# Mutating a nanobody against a DUF1844 protein

A glutamate stands out among the aromatic and aliphatic side chains of a largely helical site on the target, a DUF1844 domain-containing protein from an Actinomycetes bacterium. The binder is a nanobody, and both chains are numbered sequentially. All structures and outcomes here are model predictions, untested by experiment.

Target: MTNIEETPQDEPFADGDEVDALRRELADADPGVVISNHCYGLFELAAVYLSEMPPRLNAAQVAIDALAALVETMGDRLGEAQVPLNEALAQLRLAWVQLSAVPSPDPKSGAATEGTSEVAPD

Starting nanobody: QVQLQESGGGLVQPGGSLRLSCAASGLTSSTYAMGWFRQAPGKEREFVAMIRWSGGSTDYADSVKGRFTISRDNGKNTVYLQMDSLKPEDTAVYYCAAKFGNGYFYSLELAYLSWGQGTQVTVSS

Predicted structure:
Amino acid sequence: MTNIEETPQDEPFADGDEVDALRRELADADPGVVISNHCYGLFELAAVYLSEMPPRLNAAQVAIDALAALVETMGDRLGEAQVPLNEALAQLRLAWVQLSAVPSPDPKSGAATEGTSEVAPD
Amino acid sequence: QVQLQESGGGLVQPGGSLRLSCAASGLTSSTYAMGWFRQAPGKEREFVAMIRWSGGSTDYADSVKGRFTISRDNGKNTVYLQMDSLKPEDTAVYYCAAKFGNGYFYSLELAYLSWGQGTQVTVSS
């Protein structure tokens, strides 16, 4: 049975109609809102890396740096998201520092041994 | 700015019930979900429940499934946690939290940007 019940514009993505609908939706969106949503995605990505066992500190730093660059460049064009995204950066940076100070549970890889960083309180 | 205020905590006997509320102000169009976390003495804060802000789907930590229910009042920007069949191990400070943007990792504490001050729940004979 060919599915005629759906009109072309509602059910299957038709060629030009689907592309045009997506283009109109994107063209109508406030770019500050669109970019702020991507910024929250980078925040979540950093949180994922920091939540791994062991934490993936280098990967998290990449996500944090990307978020910082977007927030700094967009500034007040982020609208209502500017303040919370700066707060998000501060939270990520604090978590990164706190997690970087915790010794690895794997004694062989330990942050305090090979390549010698240091063991300050000794 | 986003502000979250919990209420409804208290002392209750095992098997009893409590209903927590979280009043939210300053939520934005980016609000994705709200959730509850808890921190028992000497333990790390852990996920309890979440509700998507749009559409209302929910998820729960295994330890509370069937006993706790998260819900919201769209008209008031308020989220509730109904806690039934409470056990001593449910004793904790309960925190409301909000998550913004699209996302999939709603049980990760670090993925929640905004937090309330917490309300104490004590389950004791």
């Amino acid at each position: 049975m060919t599915n005629i019940e759906e009109t072309p514009q509602d059910e299957p993505f038709a060629d030009g109609d689907e592309v045009d609908a997506l283009r109109r939706e994107l063209a109508d969106a406030d770019p500050g809102v669109v970019i702020s949503n991507h910024c929250y995605g980078l925040f979540e990505l950093a949180a994922v890396y920091l939540s791994e066992m062991p934490p993936r500190l280098n990967a998290a730093q990449v996500a944090i740096d990307a978020l910082a660059a977007l927030v700094e460049t967009m500034g007040d064009r982020l609208g209502e998201a500017q303040v919370p995204l700066n707060e998000a950066l501060a939270q990520l940076r604090l978590a990164w520092v706190q997690l970087s100070a915790v010794p690895s549970p794997d004694p062989k890889s330990g942050a305090a041994t090979e390549g010698t960083s240091e063991v300050a309180p000794d | 700015q986003v502000q979250l205020q919990e209420s409804g905590g208290g002392l209750v006997q095992p098997g009893g019930s409590l209903r927590l509320s979280c009043a939210a102000s300053g939520l934005t169009s980016s609000t994705y979900a709200m959730g509850w976390f808890r921190q028992a003495p000497g333990k790390e804060r852990e996920f309890v429940a979440m509700i998507r802000w749009s559409g209302g789907s929910t998820d729960y930590a295994d330890s509370v499934k069937g006993r706790f229910t998260i819900s919201r009042d769209n008209g008031k920007n308020t989220v509730y946690l109904q806690m039934d069949s409470l056990k001593p191990e449910d004793t904790a400070v309960y925190y409301c939290a909000a998550k913004f943007g699209n996302g999939y990792f709603y049980s990760l504490e670090l993925a929640y940007l905004s937090w309330g001050q917490g309300t104490q729940v004590t389950v004791s004979s």

That glutamate, target Glu44, initially forms a salt bridge with binder Lys99 and hydrogen bonds with the backbone of binder Tyr104 and Phe105, all in the CDR3 loop. Mutations are always in the binder, and each mutant is compared with the parent, the best design so far.

## p.Ser30Lys and p.Leu108Arg

Gain, loss or no change from p.Ser30Lys with p.Leu108Arg?

Prediction: Loss. In the parent, Ser30 in CDR1 rests against target Tyr40, and Leu108 in CDR3 against target Val48. The mutant has no reliable placement. Long, charged side chains may suit these uncharged partners poorly, but either mutation could be responsible.

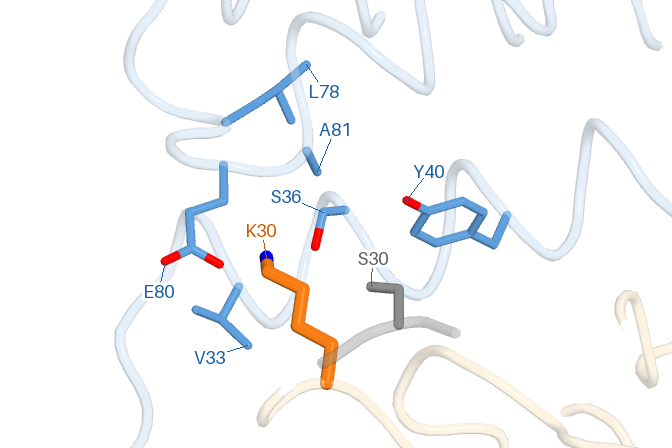
Binder p.Ser30Lys near target Tyr40 and Glu80, with the old side chain gray, the new one orange and target residues blue. Only one of the repeated predictions is pictured each time, with dashes for its possible hydrogen bonds; the description keeps to bonds found in a majority of the models.

## p.Thr28Gly and p.Leu108Ile

Is p.Thr28Gly with p.Leu108Ile deleterious to binding?

Prediction: No, it is about neutral. Glycine gives up the CDR1 threonine's contact with target Glu80, while isoleucine shifts from target Val48 to Ala47 and Ser51. Keeping a hydrophobic side chain at 108 may suffice, or the two effects may cancel. The parent stays.

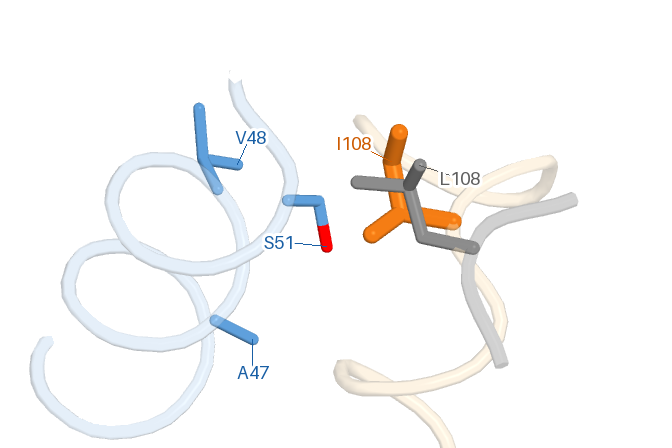
Binder p.Leu108Ile with target Ala47, Val48 and Ser51.

## p.Thr28Lys

Would p.Thr28Lys be a step backward?

Prediction: Yes, binding worsens. Thr28 lies against target Glu80, so lysine could in principle form a salt bridge, yet the model cannot place the mutant with confidence. Since glycine appears tolerated, added length or charge is a likelier problem than losing threonine.

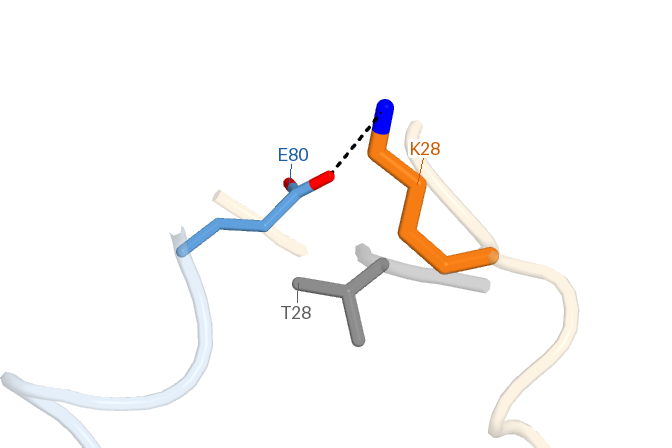
Binder p.Thr28Lys beside target Glu80.

## p.Gly101Trp

Is p.Gly101Trp affinity-enhancing, affinity-reducing or neutral?

Prediction: Affinity-reducing. Gly101 in CDR3 only grazes target Asn37 and Tyr40, and tryptophan leaves the binding mode uncertain. The large ring may lack room, or the loop may need glycine's flexibility.

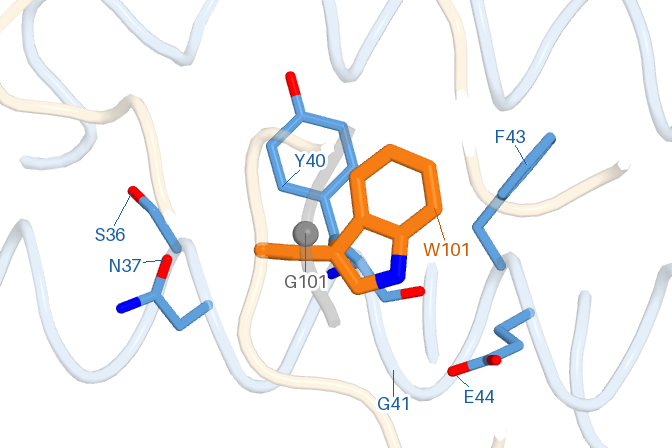
Binder p.Gly101Trp near target Asn37, Tyr40 and Glu44.

## p.Tyr112His

How does p.Tyr112His look for binding?

Prediction: Poor; binding deteriorates. Tyr112 in CDR3 just brushes target Phe43 and Gln91, yet the smaller histidine ring yields no dependable complex. Such light contact does not explain the loss; tyrosine may help shape the loop.

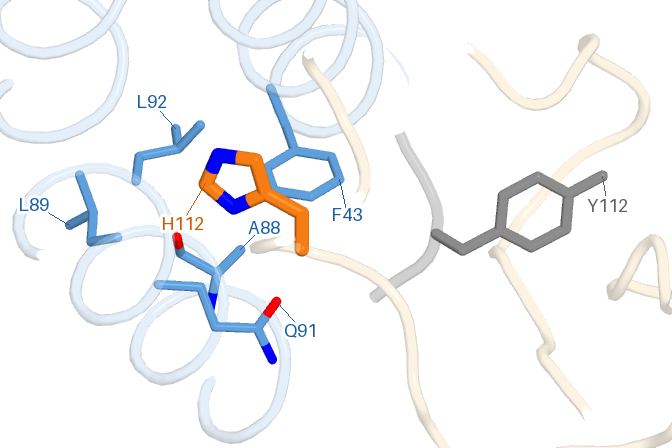
Binder p.Tyr112His laid onto the parent's pose, near target Phe43 and Gln91.

## p.Leu108Glu and p.Tyr112Asp

Does p.Leu108Glu with p.Tyr112Asp bind better or worse than the parent?

Prediction: Worse. Carboxylates replace the leucine on target Val48 and the tyrosine near target Phe43, and no clear pose emerges. Burying charge against nonpolar surface is usually costly, though the two effects cannot be separated.

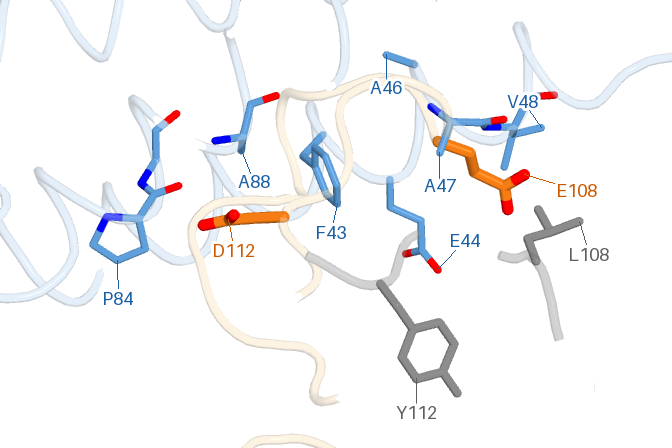
Binder p.Leu108Glu and p.Tyr112Asp laid onto the parent's pose, near target Phe43, Glu44 and Val48.

## p.Phe100Trp and p.Asn102Leu

Gain, loss or no change from p.Phe100Trp with p.Asn102Leu?

Prediction: Loss. In the parent's CDR3, Phe100 packs against target Tyr40, and Asn102 skims target Asn37 and Glu44. The mutant's position is unresolved. The larger ring may fit badly, or leucine may dislike its polar neighbors.

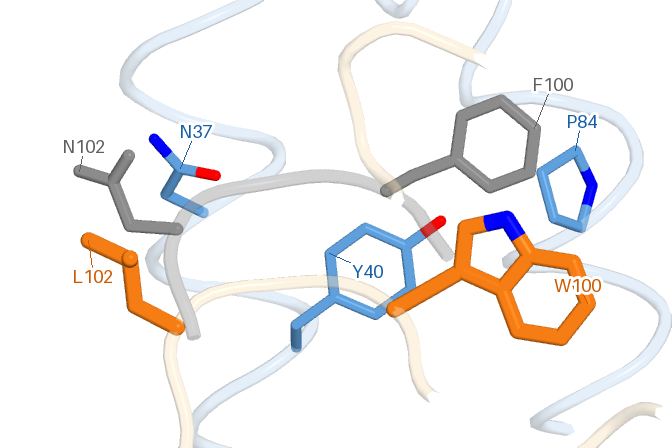
Binder p.Phe100Trp and p.Asn102Leu with target Asn37, Tyr40 and Pro84.

## p.Gly103His and p.Leu110Ile

Is p.Gly103His with p.Leu110Ile deleterious to binding?

Prediction: Yes, deleterious. In CDR3, Gly103 lightly touches target Glu44, while Leu110 sits on target Ala47 and Leu50. The mutant docks without confidence. Histidine could crowd the backbone that binds the glutamate, or isoleucine's earlier branch could spoil the packing.

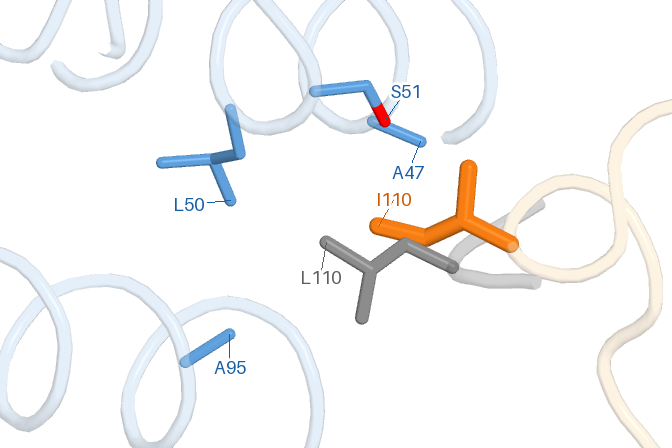
Binder p.Leu110Ile with target Ala47, Leu50 and Ala95.

## p.Tyr112Lys

Would p.Tyr112Lys be a step backward?

Prediction: Yes, binding weakens. A flexible, charged chain replaces the ring near target Phe43 and Gln91, and no reliable pose remains. As with histidine, tyrosine seems to matter more than its sparse contacts suggest.

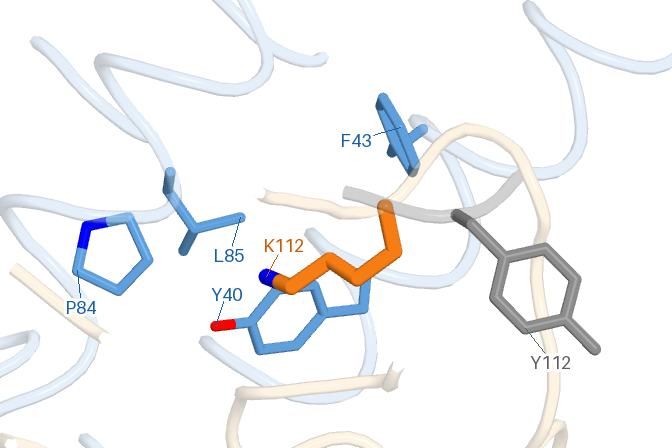
Binder p.Tyr112Lys laid onto the parent's pose, near target Tyr40, Phe43 and Pro84.

## p.Ala111Leu

Is p.Ala111Leu affinity-enhancing, affinity-reducing or neutral?

Prediction: Strongly affinity-enhancing. Ala111 in CDR3 scarcely reaches target Phe43 and Ala47, whereas leucine packs against both and against Glu44, probably filling a space that alanine leaves open. Neighboring binder Leu110 gains contact with target Ala95 and a backbone hydrogen bond to target Gln91.

Binder Ser30 loses its contact with target Tyr40, and binder Lys99 its salt bridge with target Glu44, but the new interactions apparently outweigh both. This mutant becomes the parent.

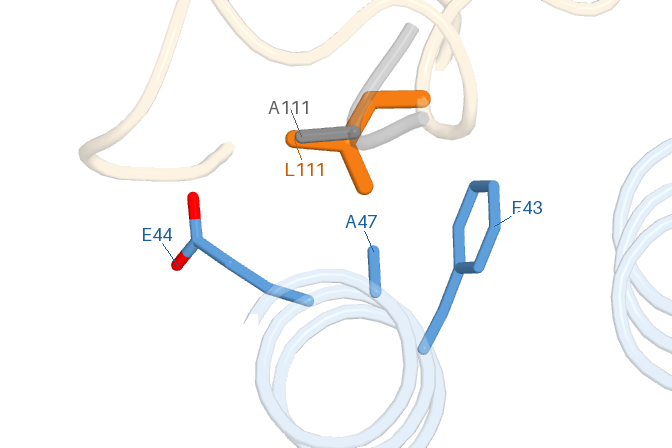
Binder p.Ala111Leu with target Phe43, Glu44 and Ala47.

## p.Leu111Phe and p.Leu113Gln

How does p.Leu111Phe with p.Leu113Gln look for binding?

Prediction: Very poor; binding deteriorates sharply. Both CDR3 leucines pack on target Phe43, with Leu113 also covering target Pro84 and Ala88. The mutant has no convincing placement. A rigid ring may overfill one spot, and a polar amide may be ill suited to the other.

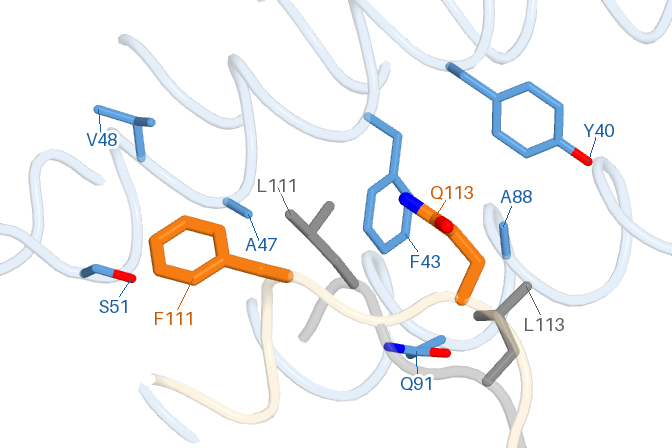
Binder p.Leu111Phe and p.Leu113Gln near target Phe43, Ala47 and Ala88.

## p.Asn102Arg and p.Ser107Asp

Does p.Asn102Arg with p.Ser107Asp bind better or worse than the parent?

Prediction: Better. Asn102 grazes target Asn37 and Tyr40, and arginine grazes only Tyr40. At 107, also in CDR3, neither serine nor aspartate touches the target consistently. The contacts do not explain the gain, and neither mutation can be credited alone. Both join Leu111 in the new parent.

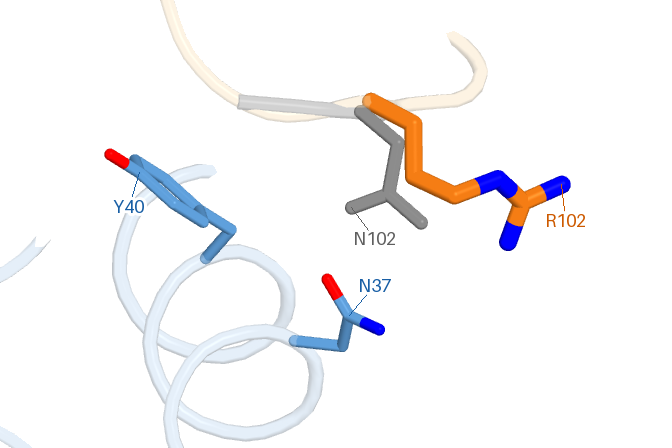
Binder p.Asn102Arg near target Asn37 and Tyr40.

## p.Tyr112Phe

Gain, loss or no change from p.Tyr112Phe?

Prediction: A large loss. In this parent, the backbone of Tyr112 hydrogen-bonds to target Gln91, which phenylalanine merely brushes. The mutation removes only a side-chain hydroxyl, so the effect is presumably indirect: that group may hold the loop where its backbone can make the bond.

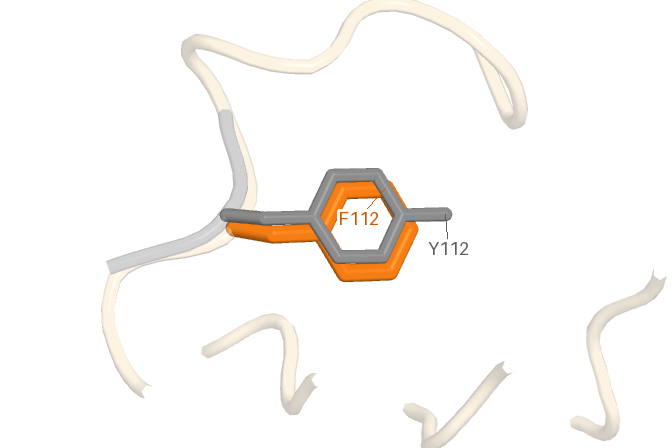
Binder p.Tyr112Phe, with no target residue close enough to be drawn.

## p.Leu111Tyr

Is p.Leu111Tyr deleterious to binding?

Prediction: Yes, severely. Leucine nestles against target Phe43, Glu44 and Ala47, while tyrosine leaves no trustworthy pose. This single mutation suggests that the space takes a medium aliphatic side chain more readily than an aromatic ring.

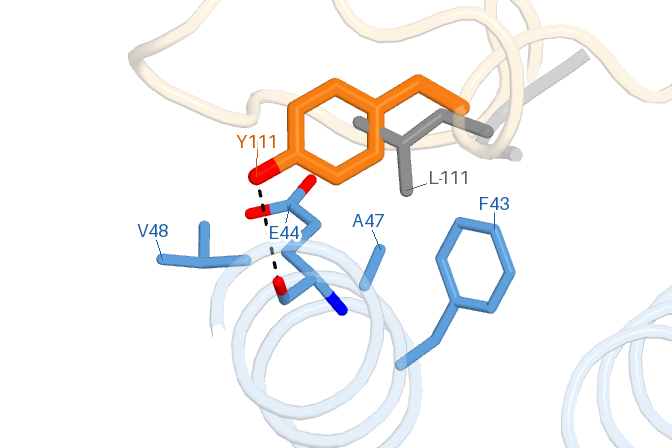
Binder p.Leu111Tyr with target Phe43, Glu44, Ala47 and Val48.

## p.Phe100Gln and p.Leu108Gly

Would p.Phe100Gln with p.Leu108Gly be a step backward?

Prediction: Yes, a long one. Phe100 packs against target Tyr40 and Pro84, but glutamine retains only Tyr40. Glycine loses Leu108's hold on target Val48, and the nanobody adopts a different pose. Lost hydrophobic packing at either position, or both, is a plausible cause.

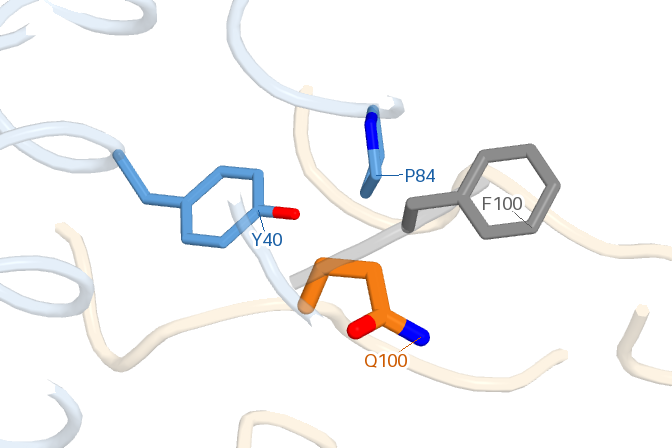
Binder p.Phe100Gln with target Tyr40 and Pro84.

## p.Ser29Asp and p.Tyr112Thr

Is p.Ser29Asp with p.Tyr112Thr affinity-enhancing, affinity-reducing or neutral?

Prediction: Strongly affinity-reducing. In the parent, Ser29 in CDR1 hydrogen-bonds to target Glu80, and Tyr112's backbone to target Gln91. The mutant cannot be placed reliably. Aspartate may repel the glutamate, though losing the tyrosine could be enough by itself.

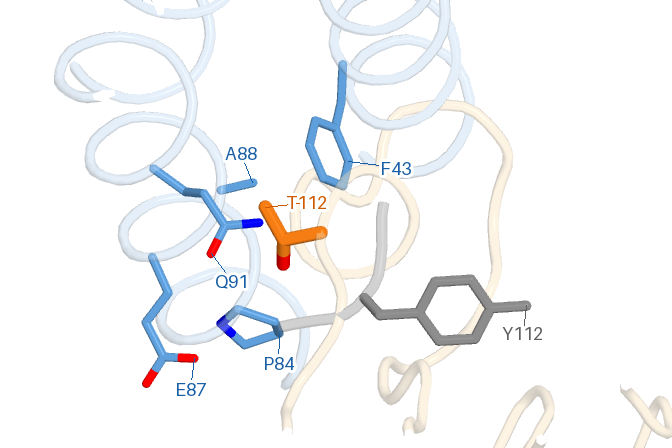
Binder p.Tyr112Thr laid onto the parent's pose, near target Phe43, Ala88 and Gln91.

## p.Gly103Leu and p.Leu111Val

How does p.Gly103Leu with p.Leu111Val look for binding?

Prediction: Very poor; binding falls steeply, with no well-defined complex. Leucine adds bulk where Gly103 skirts target Glu44, and valine may be too short to match Leu111's packing on target Phe43, Glu44 and Ala47. Their shares of the loss are unknown.

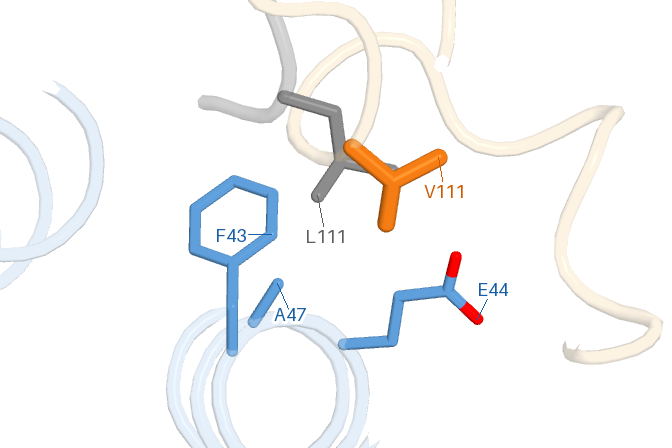
Binder p.Leu111Val with target Phe43, Glu44 and Ala47.

## The resulting design

The best design carries p.Asn102Arg, p.Ser107Asp and p.Ala111Leu. It is predicted to bind far better than the starting nanobody, with moderate confidence in the modelled interface.

Final nanobody: QVQLQESGGGLVQPGGSLRLSCAASGLTSSTYAMGWFRQAPGKEREFVAMIRWSGGSTDYADSVKGRFTISRDNGKNTVYLQMDSLKPEDTAVYYCAAKFGRGYFYDLELLYLSWGQGTQVTVSS

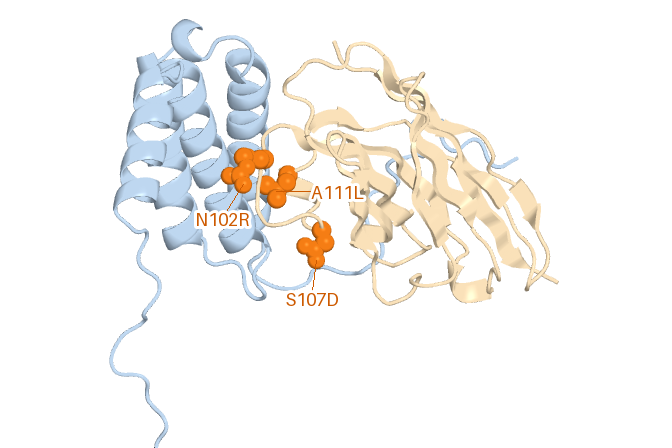
The final complex, with the target pale blue, the binder pale orange and side chains that differ from the start as orange spheres.

## What this target wants

The predictions favor a hydrophobic CDR3 surface of the right size. The clearest preference is binder Leu111 against target Phe43, Glu44 and Ala47. Around it, the favored design places Leu110 on target Ala47, Leu50 and Ala95, Leu113 on target Phe43, Pro84 and Ala88, and Phe100 on target Tyr40 and Pro84. Binder Phe105 and Leu108 cover target Val48, and isoleucine appears tolerable at 108.

Hydrogen bonds complete the modelled interface: the backbone of binder Tyr104 and Phe105 to target Glu44, the backbone of binder Leu110 and Tyr112 to target Gln91, and binder Ser29 to target Glu80. Binder Arg102 and Asp107 are favored as a pair, for reasons that remain unclear.

Within the binder, the predictions argue against replacing Tyr112, even with phenylalanine, and against tyrosine at 111, tryptophan at 101 or lysine at 28. More tentatively, since the evidence comes from double mutants, they disfavor bulk at 103, charge at 108, and giving up hydrophobic side chains at 100, 108 or 113.